Mutations in an antibody Fv designed against MsrB

The target is the bacterial peptide methionine sulfoxide reductase MsrB.

Target sequence: MTTPIEKTDAEWKALLAEKGAEPAAFEVTRHAATERPFTGKYEAHWDDGTYHCICCGAKLFESSTKFDAGCGWPSFSQEAVPGAIRNIVDRSHGMVRTENVCANCGAHLGHVFPDGPTETGLRYCMNSASLDFKKK

Starting Fv, with the heavy chain (HC) and light chain (LC) each numbered sequentially: VH: EVQLQESGPGLVKPSETLSLTCTVSGFSLSSSIISWVRQPPGKGLEWLGVMHHLDIANYNSVFKSRLTISKDNSKNQVSLKLSSVTAADTAVYYCARQSITKGGLAYWGQGTLVTVSS VL: DIVLTQSPDSLAVSLGERATINCRASESVGSERRIRLHWFQQKPGQPPKLLIYRASNRDSGIPDRFSGSGSRTDFTLTISSLQAEDVAVYYCHQNSKASFTFGGGTKVEIK

All structures and binding effects described here are computed, and none is measured.

LC R34F, in CDR-L1, is predicted to improve target engagement greatly relative to the starting design. With Arg34 the Fv has no reliable placement on the target. With Phe34 it settles into one, and the new ring rests against target Trp46 and Asp68. A flat ring beside a tryptophan can bury surface at little cost in flexibility, which may be why it serves better than a long, charged arginine. This variant becomes the baseline.

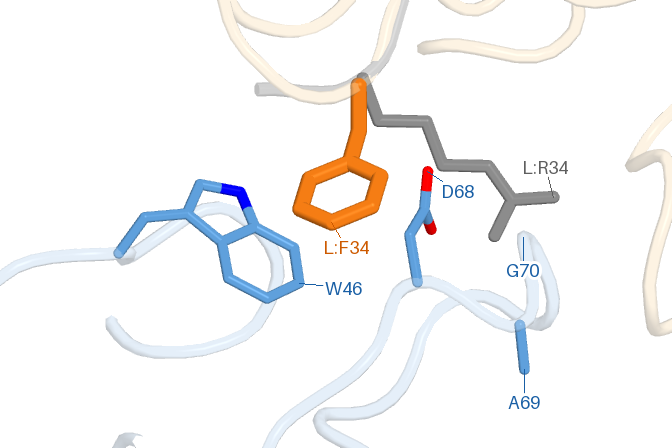
LC R34F is shown with the old side chain in gray, the new one in orange, and target Trp46, Asp68, Ala69 and Gly70 in blue. Only one of the repeated predictions is pictured each time, with dashes for its possible hydrogen bonds; only those that persist from model to model count as bonds in the text.

With HC N58V, in CDR-H2, the modelled hold on the target is much looser. Asn58 forms a hydrogen bond to target Arg36, whereas the valine variant has no dependable pose. Valine has no polar side-chain group to offer, and losing that bond is a plausible cause. Asn58 stays.

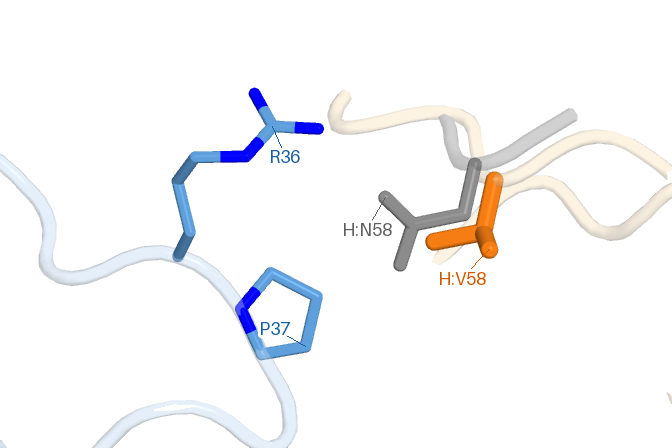
HC N58V is shown near target Arg36 and Pro37.

The HC H53P variant's predicted affinity rises above the baseline. His53, in CDR-H2, lies against target Cys71, Trp73 and Phe113, and proline keeps the two aromatic partners while letting go of Cys71. Nearby, HC Ser31 gains a hydrogen bond to target Asp115, and HC Leu54 loses contact with target Trp73. Proline's compact, nonpolar ring suits an aromatic surface, and its restricted backbone may steady the loop, though the gain could also come from the new hydrogen bond. Pro53 joins the baseline.

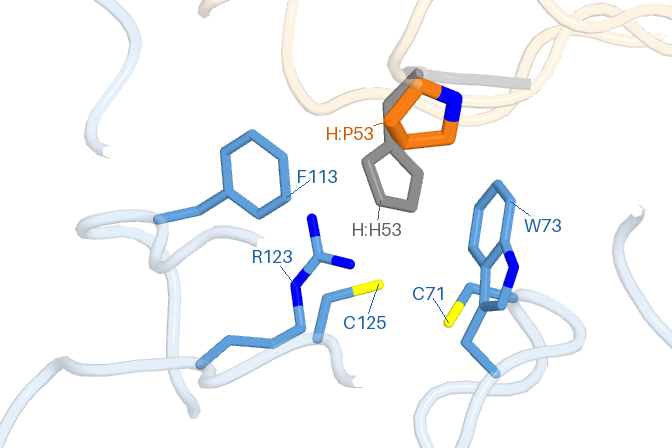
HC H53P is shown with target Cys71, Trp73, Phe113, Arg123 and Cys125.

LC R54N, in CDR-L2, sharply reduces computed engagement. Arg54 donates a hydrogen bond to the backbone of target Asp68, while asparagine makes no lasting contact with the target. The shorter side chain probably cannot span the gap, and the mutation also removes a positive charge near an acidic residue. The baseline keeps Arg54.

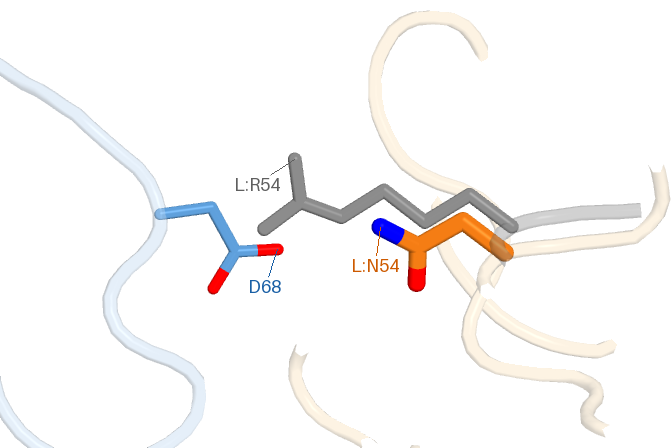
LC R54N is shown with target Asp68.

Another substitution in CDR-H2, HC N58Y, leaves the predicted hold far looser. The hydrogen bond from Asn58 to target Arg36 is gone, and the model no longer places the Fv with confidence. Tyrosine can form hydrogen bonds, but its hydroxyl sits at the far end of a bulky ring. Taken with the valine result, this suggests that the site needs a polar group at about asparagine's reach. The mutation is not kept.

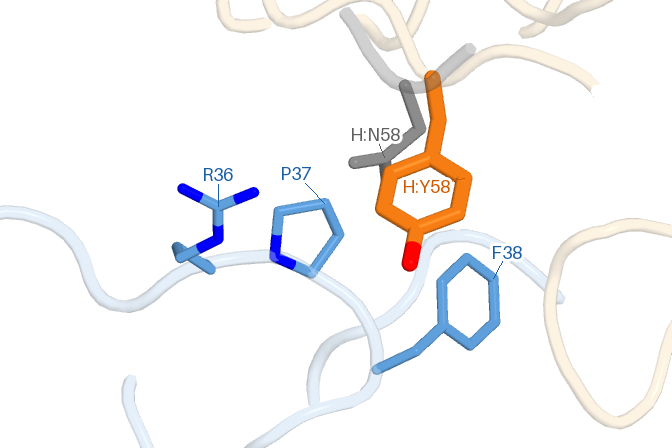
HC N58Y is shown near target Arg36, Pro37 and Phe38.

For HC P53H together with HC L54I, expected affinity sinks well below the baseline. Pro53 sits against target Trp73 and Phe113, and Leu54 against target Arg97 and His111, but the double mutant has no well-defined pose. Returning to histidine presumably gives up the earlier gain. However, the previous baseline held a pose with His53 and differs from this variant only at position 54, so isoleucine appears to do harm of its own, perhaps because it branches closer to the backbone than leucine. Neither mutation is carried forward.

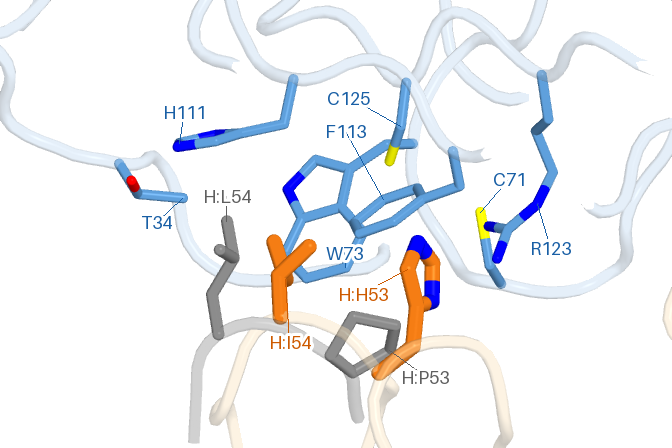
HC P53H and L54I are overlaid on the baseline pose, with target Thr34, Trp73, His111 and Phe113 among the residues drawn.

Modelled engagement falls steeply with HC I100D, in CDR-H3. Ile100 packs against target Ala69 and Arg123, and with aspartate the Fv loses its defined placement. An acid might seem a natural partner for that arginine, but the result suggests that the position depends on nonpolar packing. A carboxylate is costly to strip of water and would cover the alanine poorly. Ile100 remains.

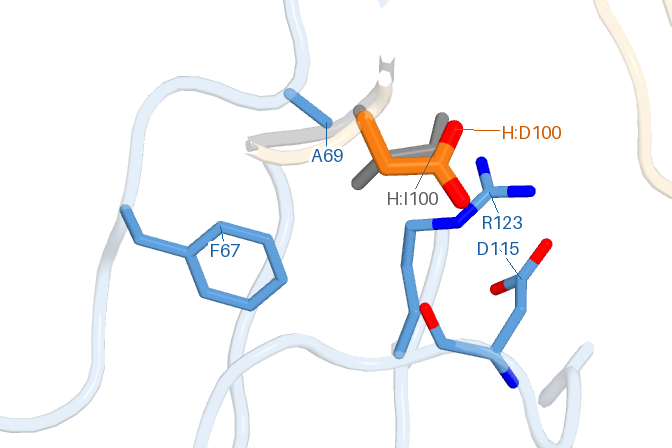
HC I100D is overlaid on the baseline pose beside target Phe67, Ala69, Asp115 and Arg123.

LC F34Y makes the predicted hold neither appreciably tighter nor looser. Tyrosine lies against target Trp46 and Asp68 just as phenylalanine does. The ring seems to do the work, with the added hydroxyl tolerated but finding no new partner. The baseline retains Phe34.

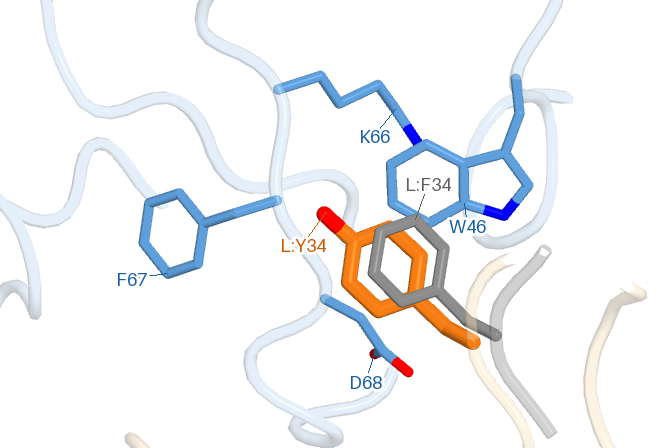
LC F34Y is shown with target Trp46, Lys66, Phe67 and Asp68.

The LC F34R variant's computed affinity drops far below the baseline. Restoring the starting arginine removes the ring that meets target Trp46 and Asp68, and the pose becomes uncertain again, even with HC Pro53 present. Arginine could in principle pair with the aspartate, but that opportunity does not appear to make up for the lost ring packing. Phe34 stays in place.

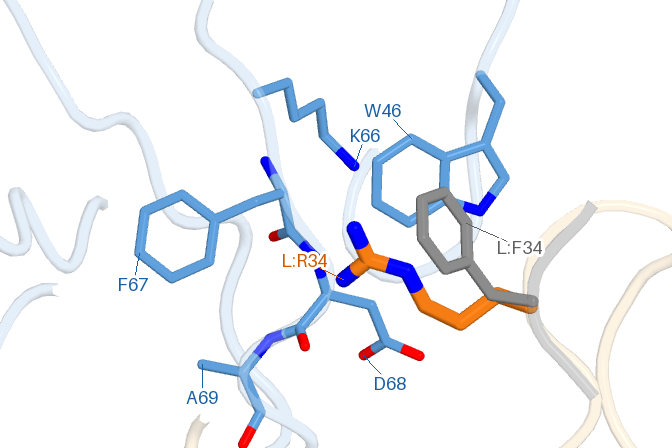
LC F34R is overlaid on the baseline pose, with target Trp46 and Asp68 among the residues drawn.

LC R36Y, also in CDR-L1, is predicted to reduce engagement severely. LC Arg36 forms salt bridges with target Glu43 and Asp68, and the tyrosine variant yields no trustworthy pose. A neutral ring cannot balance these acidic side chains, which likely explains the loss. Although positions 34 and 36 of the LC both meet target Asp68, they seem to need different chemistry, a ring at the first and a positive charge at the second. The arginine is retained.

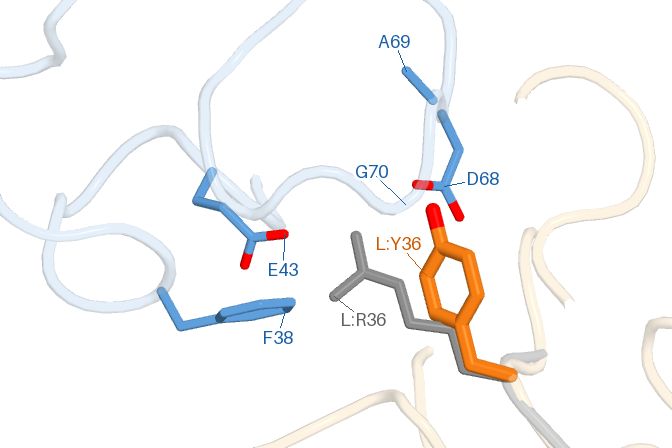
LC R36Y is overlaid on the baseline pose near target Phe38, Glu43, Asp68, Ala69 and Gly70.

With HC G103V, in CDR-H3, the expected hold is much looser. Gly103 has no persistent contact with the target, yet the valine variant cannot be placed with confidence. No lost contact accounts for this. Valine may crowd its surroundings or restrict a backbone shape that this version of the loop needs. The baseline is unchanged.

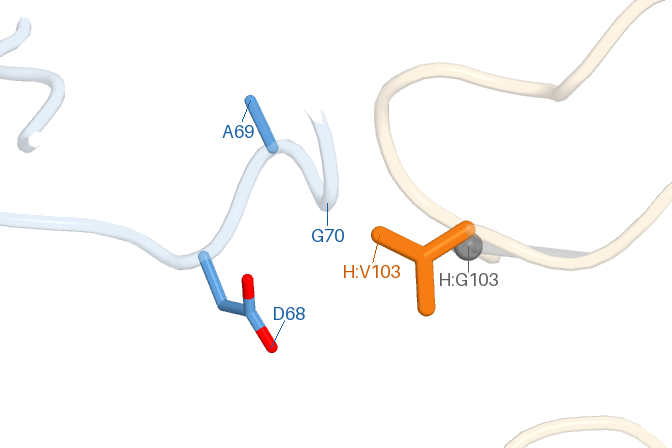
HC G103V is overlaid on the baseline pose beside target Asp68, Ala69 and Gly70.

Combining HC S31D with HC L54F puts predicted affinity far below the baseline. Ser31, in CDR-H1, touches target Phe113, hydrogen-bonds to target Asp115, and bonds through its backbone to target Arg123. Asp31 keeps the Phe113 contact but exchanges those hydrogen bonds for a salt bridge with target Arg97. Phe54 preserves leucine's contacts with target Arg97 and His111 and adds Thr34. Elsewhere, HC Ser30 gains a backbone hydrogen bond to target Arg97 and HC Ile56 reaches target Arg36, while HC His52 loses both its hydrogen bond to the backbone of target Cys71 and its packing on target Trp73.

The new contacts apparently do not repay the ones lost around HC Ser31 and His52. Aspartate may be repelled by target Asp115, or the larger phenylalanine may displace CDR-H2, but the two effects cannot be separated here. Both mutations are dropped.

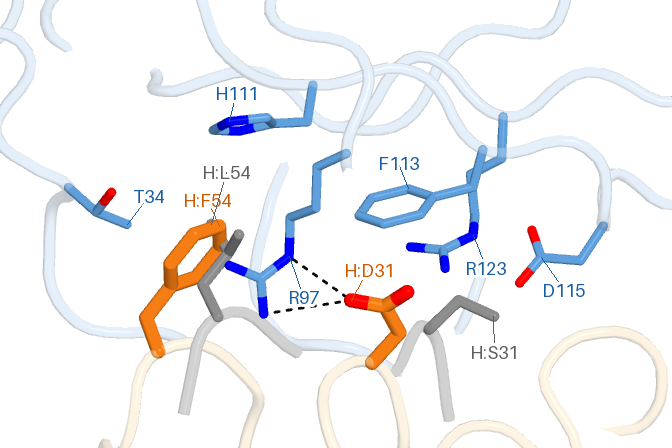
HC S31D and L54F are shown with target Thr34, Arg97, His111, Phe113, Asp115 and Arg123.

HC Q98L together with HC G103V, both in CDR-H3, improves computed engagement relative to the baseline. Gln98 forms a hydrogen bond to the backbone of target Gly70, whereas Leu98 only grazes target Ala69 and Gly70. Val103 now packs against target Asp68 and Ala69, where glycine made no stable contact. LC Arg54 also loses its hydrogen bond to the backbone of target Asp68, so that bond is dispensable in this setting.

The same valine is strongly unfavorable on its own, which means that its effect depends on position 98. One reading is that replacing the glutamine frees the loop to bring valine onto the target. Leu98 is not tested alone, so its separate contribution is unknown. The two mutations enter the baseline together.

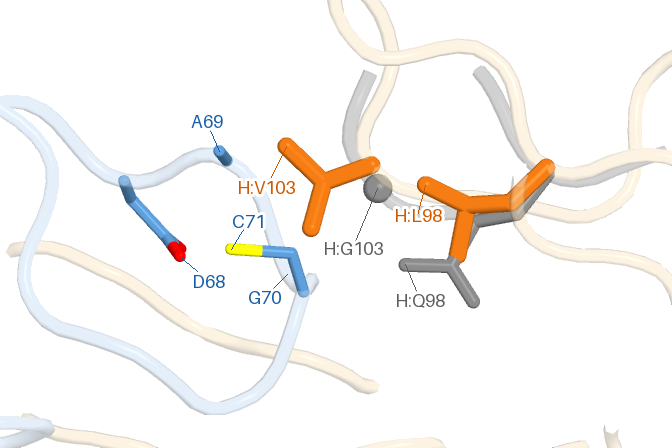
HC Q98L and G103V are shown with target Asp68, Ala69, Gly70 and Cys71.

LC K97F, in CDR-L3, makes the modelled hold far looser. Lys97 only brushes target Phe38, but with phenylalanine the Fv has no settled pose. So slight a contact does not explain the size of the loss. The ring may be too bulky for the space, or the lysine's charge may be useful near target Glu43. Lys97 is kept.

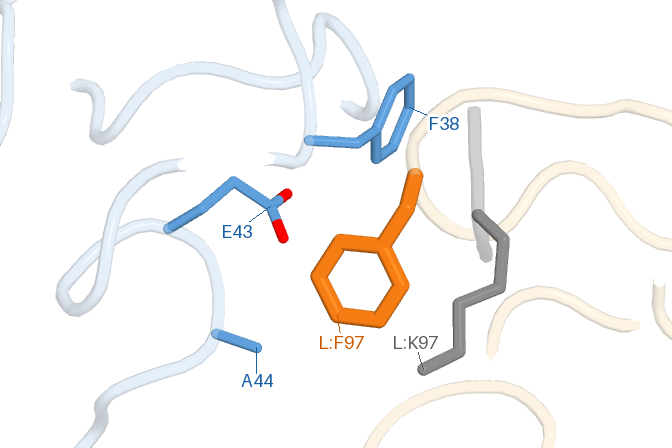
LC K97F is overlaid on the baseline pose near target Phe38, Glu43 and Ala44.

The LC F34H variant's predicted affinity climbs above the baseline. Histidine packs against target Trp46 and Asp68, the same partners as phenylalanine, so the contacts alone do not account for the gain. A smaller, more polar ring may sit more comfortably beside the aspartate while still covering the tryptophan. His34 is carried forward.

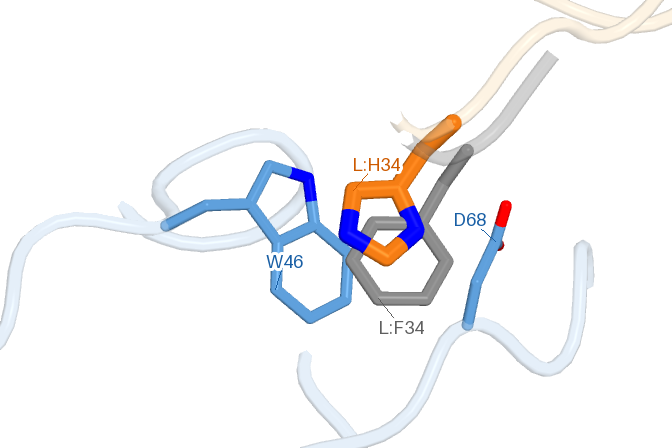
LC F34H is shown with target Trp46 and Asp68.

This variant is the best design overall and is predicted to bind far better than the start, with a confidently modelled interface. It differs from the starting Fv by HC H53P, Q98L and G103V and by LC R34H.

Final sequence: VH: EVQLQESGPGLVKPSETLSLTCTVSGFSLSSSIISWVRQPPGKGLEWLGVMHPLDIANYNSVFKSRLTISKDNSKNQVSLKLSSVTAADTAVYYCARLSITKVGLAYWGQGTLVTVSS VL: DIVLTQSPDSLAVSLGERATINCRASESVGSERHIRLHWFQQKPGQPPKLLIYRASNRDSGIPDRFSGSGSRTDFTLTISSLQAEDVAVYYCHQNSKASFTFGGGTKVEIK

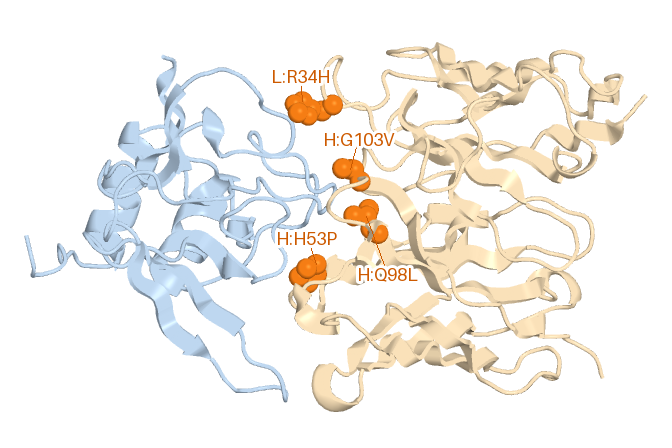
The whole final complex is shown with the target in pale blue, the binder in pale orange, and the side chains that differ from the start as orange spheres.

Around target Trp46, Glu43 and Asp68, the predictions favor an aromatic ring at LC 34 and arginine at LC 36. Histidine does best at position 34, with phenylalanine and tyrosine about level in an earlier background. Against target Ala69 they favor nonpolar side chains, namely HC Ile100 and HC Val103, the latter paired with HC Leu98. At target Trp73 they favor the compact HC Pro53, with HC Leu54 alongside on target Thr34, Arg97 and His111. Small polar residues supply hydrogen bonds, from HC Ser31 to target Asp115 and from HC Asn58 to target Arg36. HC His52 bonds to the backbone of target Cys71 and shares target Phe38 with LC Ala98 and Phe100, although none of these binder positions is varied.

The predictions disfavor arginine at LC 34, tyrosine at LC 36, asparagine at LC 54, phenylalanine at LC 97, valine or tyrosine at HC 58, and aspartate at HC 100. They also weigh against isoleucine at HC 54 alongside HC His53, the pairing of HC Asp31 with Phe54, and HC Val103 while Gln98 is still present.